Mutating a nanobody against a PqqD family protein

The surface this nanobody covers combines strands, loops and helices, with hydrophobic side chains lying beside acidic ones. It belongs to an HPr-rel-A system PqqD family protein from Sphingomonadales.

Target: MIQKYRAAPKDDLIWHDLDSMTLIFHRPSGITHMLADPVPAIIEVMEDAPLSAAEIASRLTASFDVEAGADSENIVLARMEELLALGLVSRVSG

Starting nanobody: QVQLQESGGGLVQAGGSLRLSCAASGNTFSIEPMGWYRQAPGKEREFVAAISSGGKTAYADSVKGRFTISRDNAKNTVYLQMNSLKPEDTAVYYCASGMHLYWGQGTQVTVSS

Modelled complex:
């Protein structure tokens, strides 16, 4: 079973981009989060559908033209645990 | 691991000023956004101010024009200059780094009328 994740609904998030920082206000919790790359991009690639960590990593590699040697799936998994704890992402049964 | 230590709180008269400091250790401070949150008794923690690694700032509407956030990357320190303080600014102020859920112990700011 491949674990998939879903971002909080688009209408629940208010984005404010400031150079290397993204602020996201999460309407249900009332909390403003300070996020740095690659976390805002992780949220954005899940906008249309739930994705696995491997699918997220693949889309980030294509979008950022990331350098060789990065373990992108493990980076995504670590960030996913943080996003789950913040309530900005949830697990989806696949 | 990030460790955060707030200081500079205290009791001040309305209209007065305070400068809060937050020393950070054990992180990549120079590339992380830093910010301040506050929590008044019986209320949820709320966003006050943030500063990006490049120095861009954002403020809650309630503090714009009165509070100034800054950072000194050489000292791994973020500051909050609070001017024209009001009783409604009374709260415990917490420093935060990036998306970590860890907060410092907080520093109490009390503004008397």
């Amino acid at each position: 079973m491949i674990q998939k994740y879903r971002a909080a609904p688009k209408d629940d998030l208010i984005w404010h981009d400031l150079d290397s920082m993204t602020l996201i206000f999460h309407r249900p919790s009332g909390i403003t989060h300070m996020l740095a790359d690659p976390v805002p991009a992780i949220i954005e690639v899940m906008e249309d559908a739930p994705l696995s960590a491997a699918e997220i990593a693949s889309r980030l590699t294509a979008s950022f033209d990331v350098e060789a040697g990065a373990d992108s799936e493990n980076i995504v998994l670590a960030r996913m645990e943080e996003l789950l704890a913040l309530g900005l992402v949830s697990r989806v049964s696949g | 691991q990030v460790q955060l230590q707030e200081s500079g709180g205290g009791l001040v008269q309305a209209g007065g000023s305070l400068r809060l400091s937050c020393a950070a250790s054990g992180n990549t401070f120079s590339i992380e956004p830093m910010g301040w949150y506050r929590q008044a008794p019986g209320k949820e923690r709320e966003f006050v101010a943030a500063i990006s690694s490049g120095g861009k700032t954002a403020y809650a509407d309630s503090v714009k024009g009165r509070f100034t956030i800054s950072r000194d990357n050489a000292k791994n320190t973020v500051y909050l200059q609070m001017n024209s303080l009001k009783p409604e600014d009374t709260a415990v102020y917490y420093c935060a780094s990036g998306m970590h859920l860890y907060w410092g112990q907080g520093t109490q700011v009390t503004v008397s009328s």

Numbering runs sequentially along each chain, without an antibody scheme. All structures and binding outcomes here are computed rather than measured.

Initially, the nanobody's CDR2 loop meets target D19, S20 and M21, while CDR3 rests against a largely hydrophobic patch around target L86. Each mutant is made from, and compared with, the current lead, at first the starting nanobody. Mutations always name binder residues.

What does S52->R + K56->D do in CDR2? Result: the mutant ranks worse. S52 originally hydrogen-bonds to target D19 and touches target M21, while K56 lies against that same aspartate. The mutant cannot be placed reliably, so its contacts are unknown.

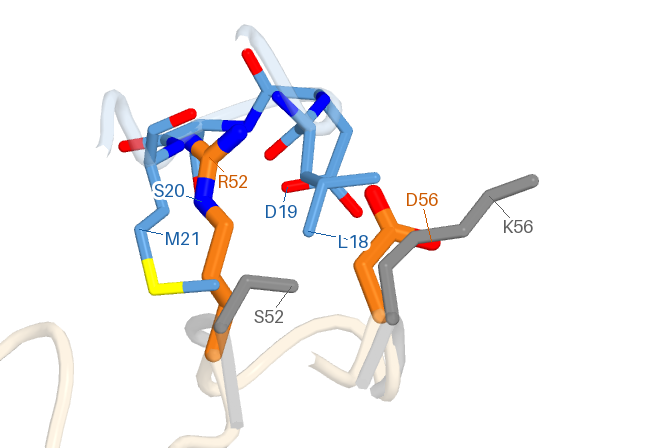
S52->R + K56->D on the earlier pose, with old side chains gray, new ones orange and target L18, D19, S20 and M21 blue. These views use one predicted model apiece and draw its polar contacts as dashes; only those that persist from model to model count as bonds in the text.

How about E32->D + S52->R? Result: it underperforms in silico. E32 in CDR1 has no steady contact to lose, whereas S52 has its bond to target D19. No dependable binding geometry emerges.

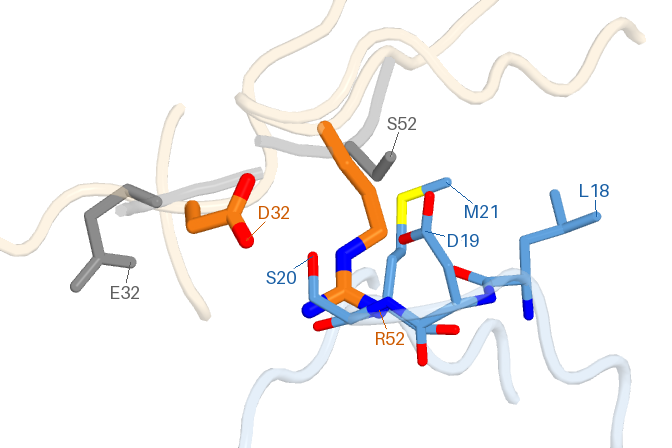
E32->D + S52->R on the earlier pose, with target L18 through M21.

Does P33->R + S52->Q suit this surface? Result: the modelled interaction gets weaker. P33 in CDR1 sits against target M21 and A36. Longer polar side chains may crowd this region, though their placement is uncertain.

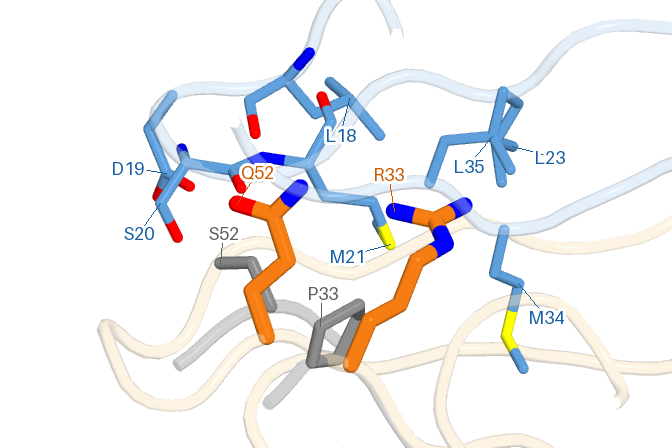
P33->R + S52->Q on the earlier pose, with target D19, M21 and M34.

What of the hydrophobic pair S52->V + M99->F? Result: it ranks worse. Valine lacks the hydroxyl that bonds to target D19. In CDR3, flexible M99 nestles among target L35, V39, E82, L83 and L86, where a rigid ring might fit poorly. With no trustworthy pose, either could matter.

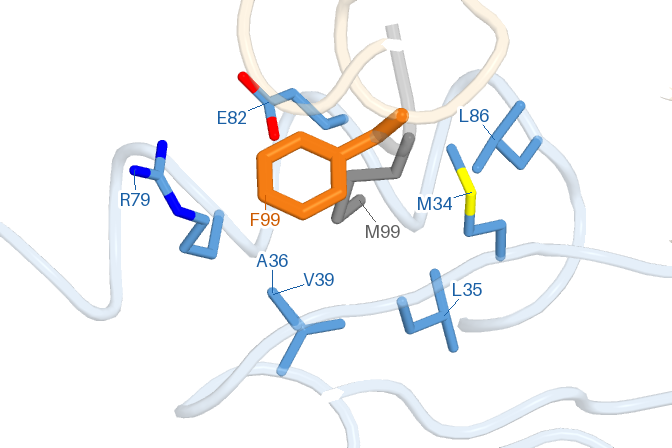
M99->F with target L35, V39, E82 and L86.

Suppose we combine E32->D + S52->R + K56->D? Result: the combination underperforms in silico. It replaces both CDR2 side chains that meet target D19, and shortening residue 32 alongside them yields no settled pose.

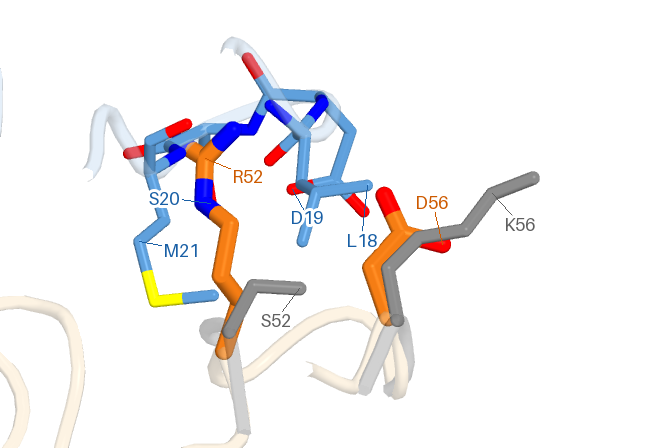
S52->R + K56->D overlaid on the earlier pose, with target L18 through M21.

And S52->R + K56->D + H100->G? Result: this mutant ranks better and becomes the current lead. The binder shifts, setting R52 against target M21 and A36, and D56 against target S20. The backbones of T57 and M99 gain hydrogen bonds to target S20 and H33 respectively, while S53 loses its bond to target S20.

The CDR2 pair alone ranks worse, so H100->G makes the difference in this background. H100 has no steady contact and G100 only grazes target H33 and L86, suggesting that glycine supplies room or backbone freedom.

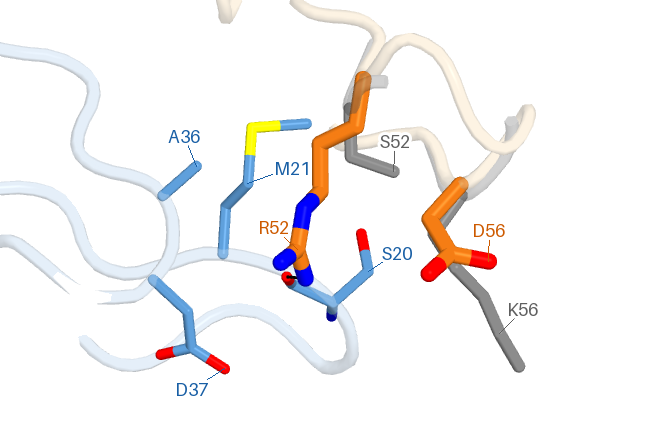
S52->R + K56->D, the old binder overlaid on the new pose, with target S20, M21, A36 and D37.

What follows from A50->G + G54->S in CDR2? Result: the modelled interaction gets stronger, and both mutations are kept. Residue 50 eases off target M21 and M34, while 54 has no steady contact either way. P33 gains target L35, and M99 gains target M34 and A36 but loses L83. Removing a methyl group may let neighbours settle, but neither mutation is tested alone.

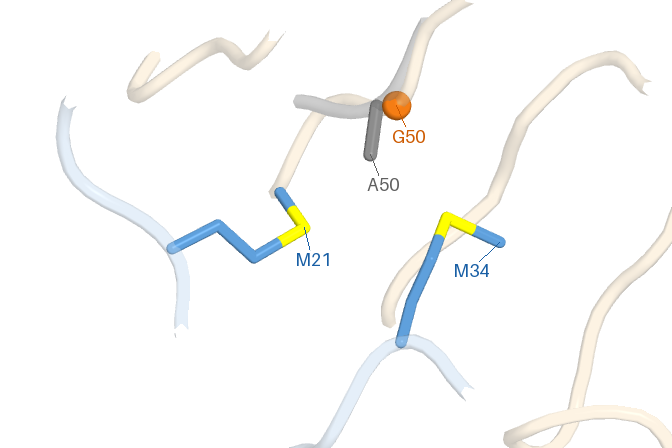
A50->G with target M21 and M34.

How does T57->V + G100->L + L101->Q fare? Result: it ranks far worse. L101 in CDR3 rests on the target helix carrying E82, A85 and L86. Glutamine makes that contact polar, and leucine at 100 may undo glycine's benefit. No reliable pose confirms either explanation.

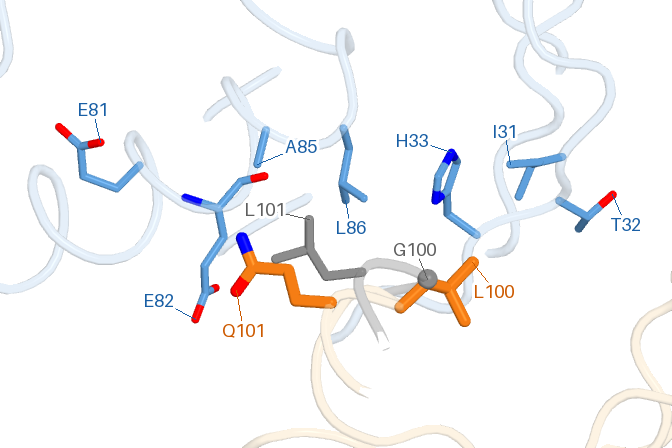
G100->L + L101->Q with target H33, E82, A85 and L86.

Is there room for the aromatics of M34->F + L101->Y? Result: the mutant greatly underperforms in silico. Binder residue 34 only skims the target's own M34, before and after. Y101 retains target A85 and L86 but loses E82. These small contact changes hardly explain so large a drop.

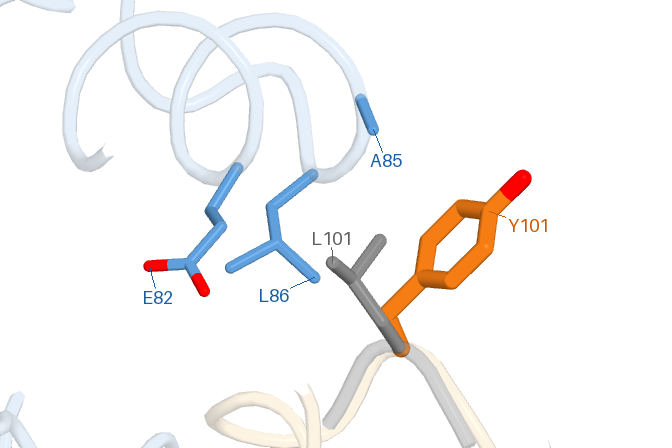
L101->Y with target E82, A85 and L86.

What about D56->V + L101->I? Result: the modelled interaction gets much weaker. Valine replaces a polar neighbour of target S20, and isoleucine branches nearer the backbone than leucine, perhaps fitting the target helix less well. The new contacts remain unresolved.

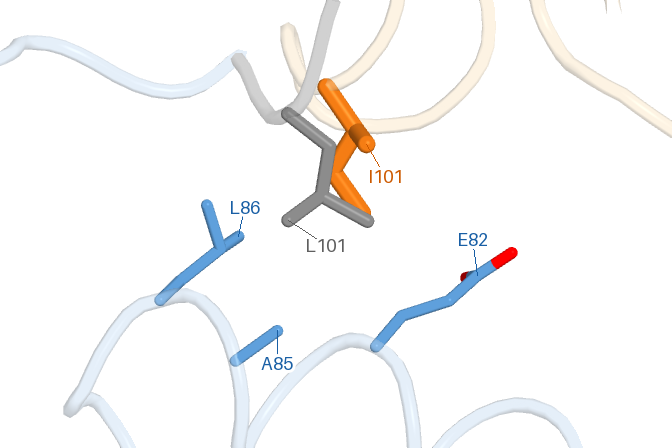
L101->I with target E82, A85 and L86.

Where does F29->Q + I51->S + M99->R land? Result: it ranks far worse. F29 in CDR1 leans on target R79, and I51 brushes target M21. Arginine at 99 would bring charge into a mostly hydrophobic patch, a plausible cost, though the mutant has no convincing placement.

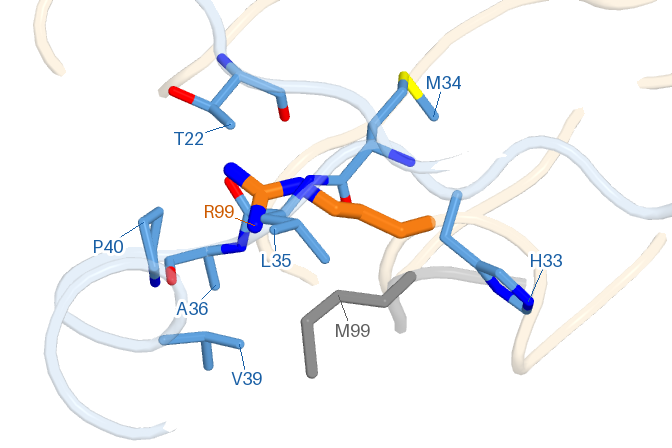
M99->R on the earlier pose, with target H33, M34, L35, A36 and V39.

What happens with F29->G + P33->K + I51->Q? Result: it underperforms by a wide margin in silico. Gone are the ring beside target R79 and the compact proline against target M34, L35 and A36. Replacing I51 might also disturb the binder's core. The pose is uncertain.

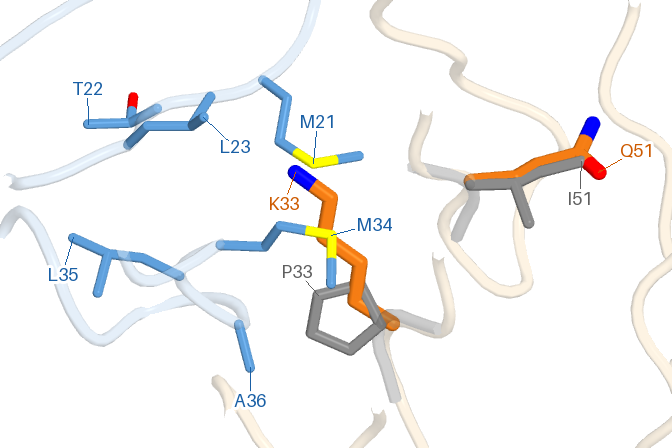
P33->K + I51->Q on the earlier pose, with target M21, M34, L35 and A36.

Does S30->W + Y59->R change the ranking? Result: it ranks worse. Residue 30 trades a faint contact with target E82 for one with R79, and residue 59 keeps its backbone hydrogen bond to target D19. The cost may lie elsewhere: R52 loses a salt bridge to target D37, and P33 and M99 lose some packing.

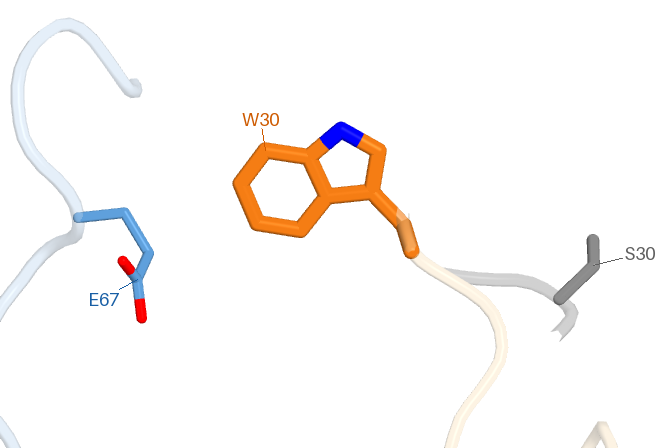
S30->W, the old binder overlaid on the new pose, with target E67.

How do the aspartates of I31->D + E32->D serve CDR1? Result: the mutant outperforms in silico and becomes the current lead. Residue 31 still has no steady contact, and 32 still only grazes target A36 and R79. The benefit seems indirect, as F29 gains target E82 and M99 regains target L83.

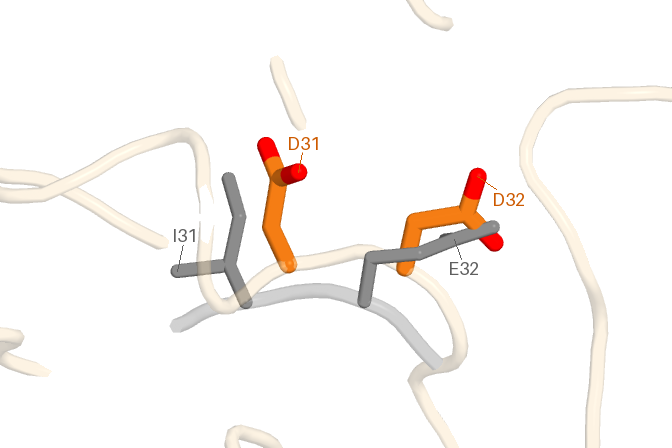
I31->D + E32->D, with no target residue close enough to draw.

What do the amides of D32->N + L101->Q offer? Result: the modelled interaction gets far weaker. N32 gains hydrogen bonds to target R79 and E82, yet F29 loses its packing against target A78, R79 and E82, and Q101 retains only target L86. The new bonds apparently cannot repay the lost packing.

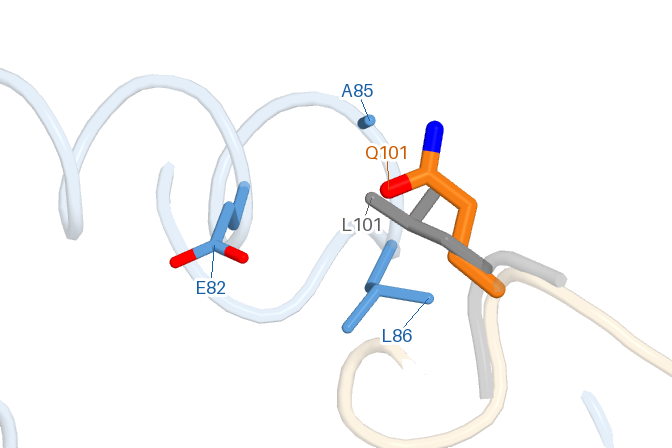
L101->Q with target E82, A85 and L86.

Do the larger rings of F29->W + Y59->W fit? Result: the mutant underperforms in silico. W29 keeps target A78 but loses R79 and E82, while W59 loses the backbone bond to target D19. R52's salt bridge also goes, so the bulk may displace the binder.

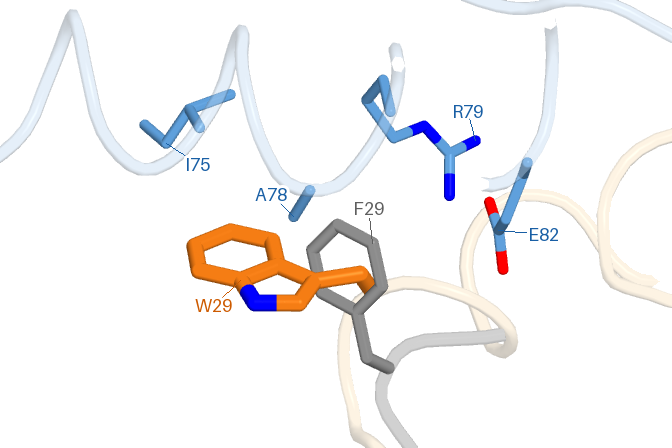
F29->W with target I75, A78, R79 and E82.

How does F29->Q + L101->K compare? Result: it ranks worse. Q29 leaves the target helix and K101 merely brushes target L86. D32 gains a salt bridge to target R79 but approaches the like-charged E82. Lost hydrophobic coverage probably contributes.

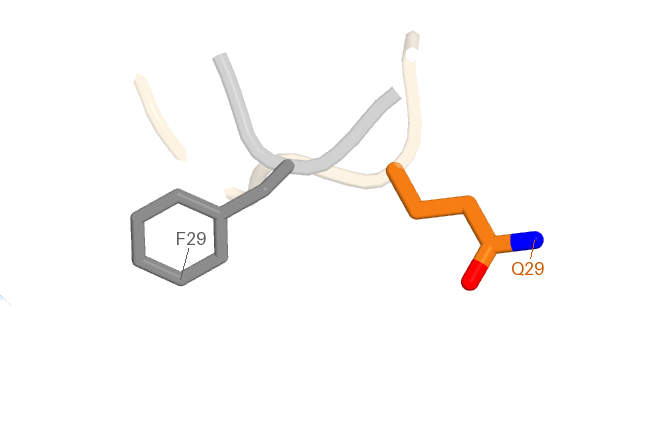
F29->Q, the old binder overlaid on the new pose, with no target residue close enough to draw.

What comes of F29->Y + G50->D + Y59->Q? Result: the modelled interaction gets much weaker. Aspartate would put charge beside hydrophobic target M21 and M34. The other mutations alter residues meeting the target's helix and D19, and without a credible pose the cause stays open.

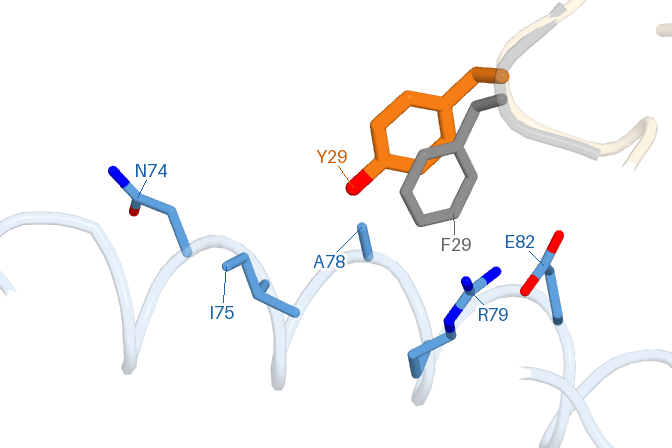
F29->Y on the earlier pose, with target A78, R79 and E82.

The best design carries I31->D + E32->D + A50->G + S52->R + G54->S + K56->D + H100->G. It ranks far better than the start, with a confidently predicted interface.

Final nanobody: QVQLQESGGGLVQAGGSLRLSCAASGNTFSDDPMGWYRQAPGKEREFVAGIRSSGDTAYADSVKGRFTISRDNAKNTVYLQMNSLKPEDTAVYYCASGMGLYWGQGTQVTVSS

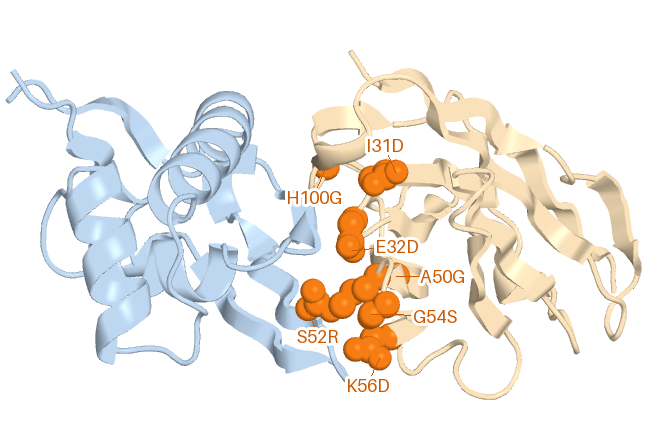
The final complex, with the target pale blue, the binder pale orange and mutated side chains as orange spheres.

What, then, does this target want? The predictions favor well-fitted hydrophobic side chains: M99 between target L35 and L86, F29 and L101 along the target helix from A78 to L86, and P33 against target M21 and M34 through A36. Framework aromatics Y37 and F47 cover the target's strands.

They also favor polar partners around that core. R52 pairs with target D37, K64 with target D19 and S30 with target E82, while the backbones of T57, Y59 and M99 bond to target S20, D19 and H33 respectively. Small residues are preferred at binder positions 50 and 100, and R52 appears in an improved design only alongside G100.

The predictions discourage polar or reshaped replacements for F29, M99 and L101, long charged residues at 33, and charge at 50, although each of those warnings comes from mutations made in combination.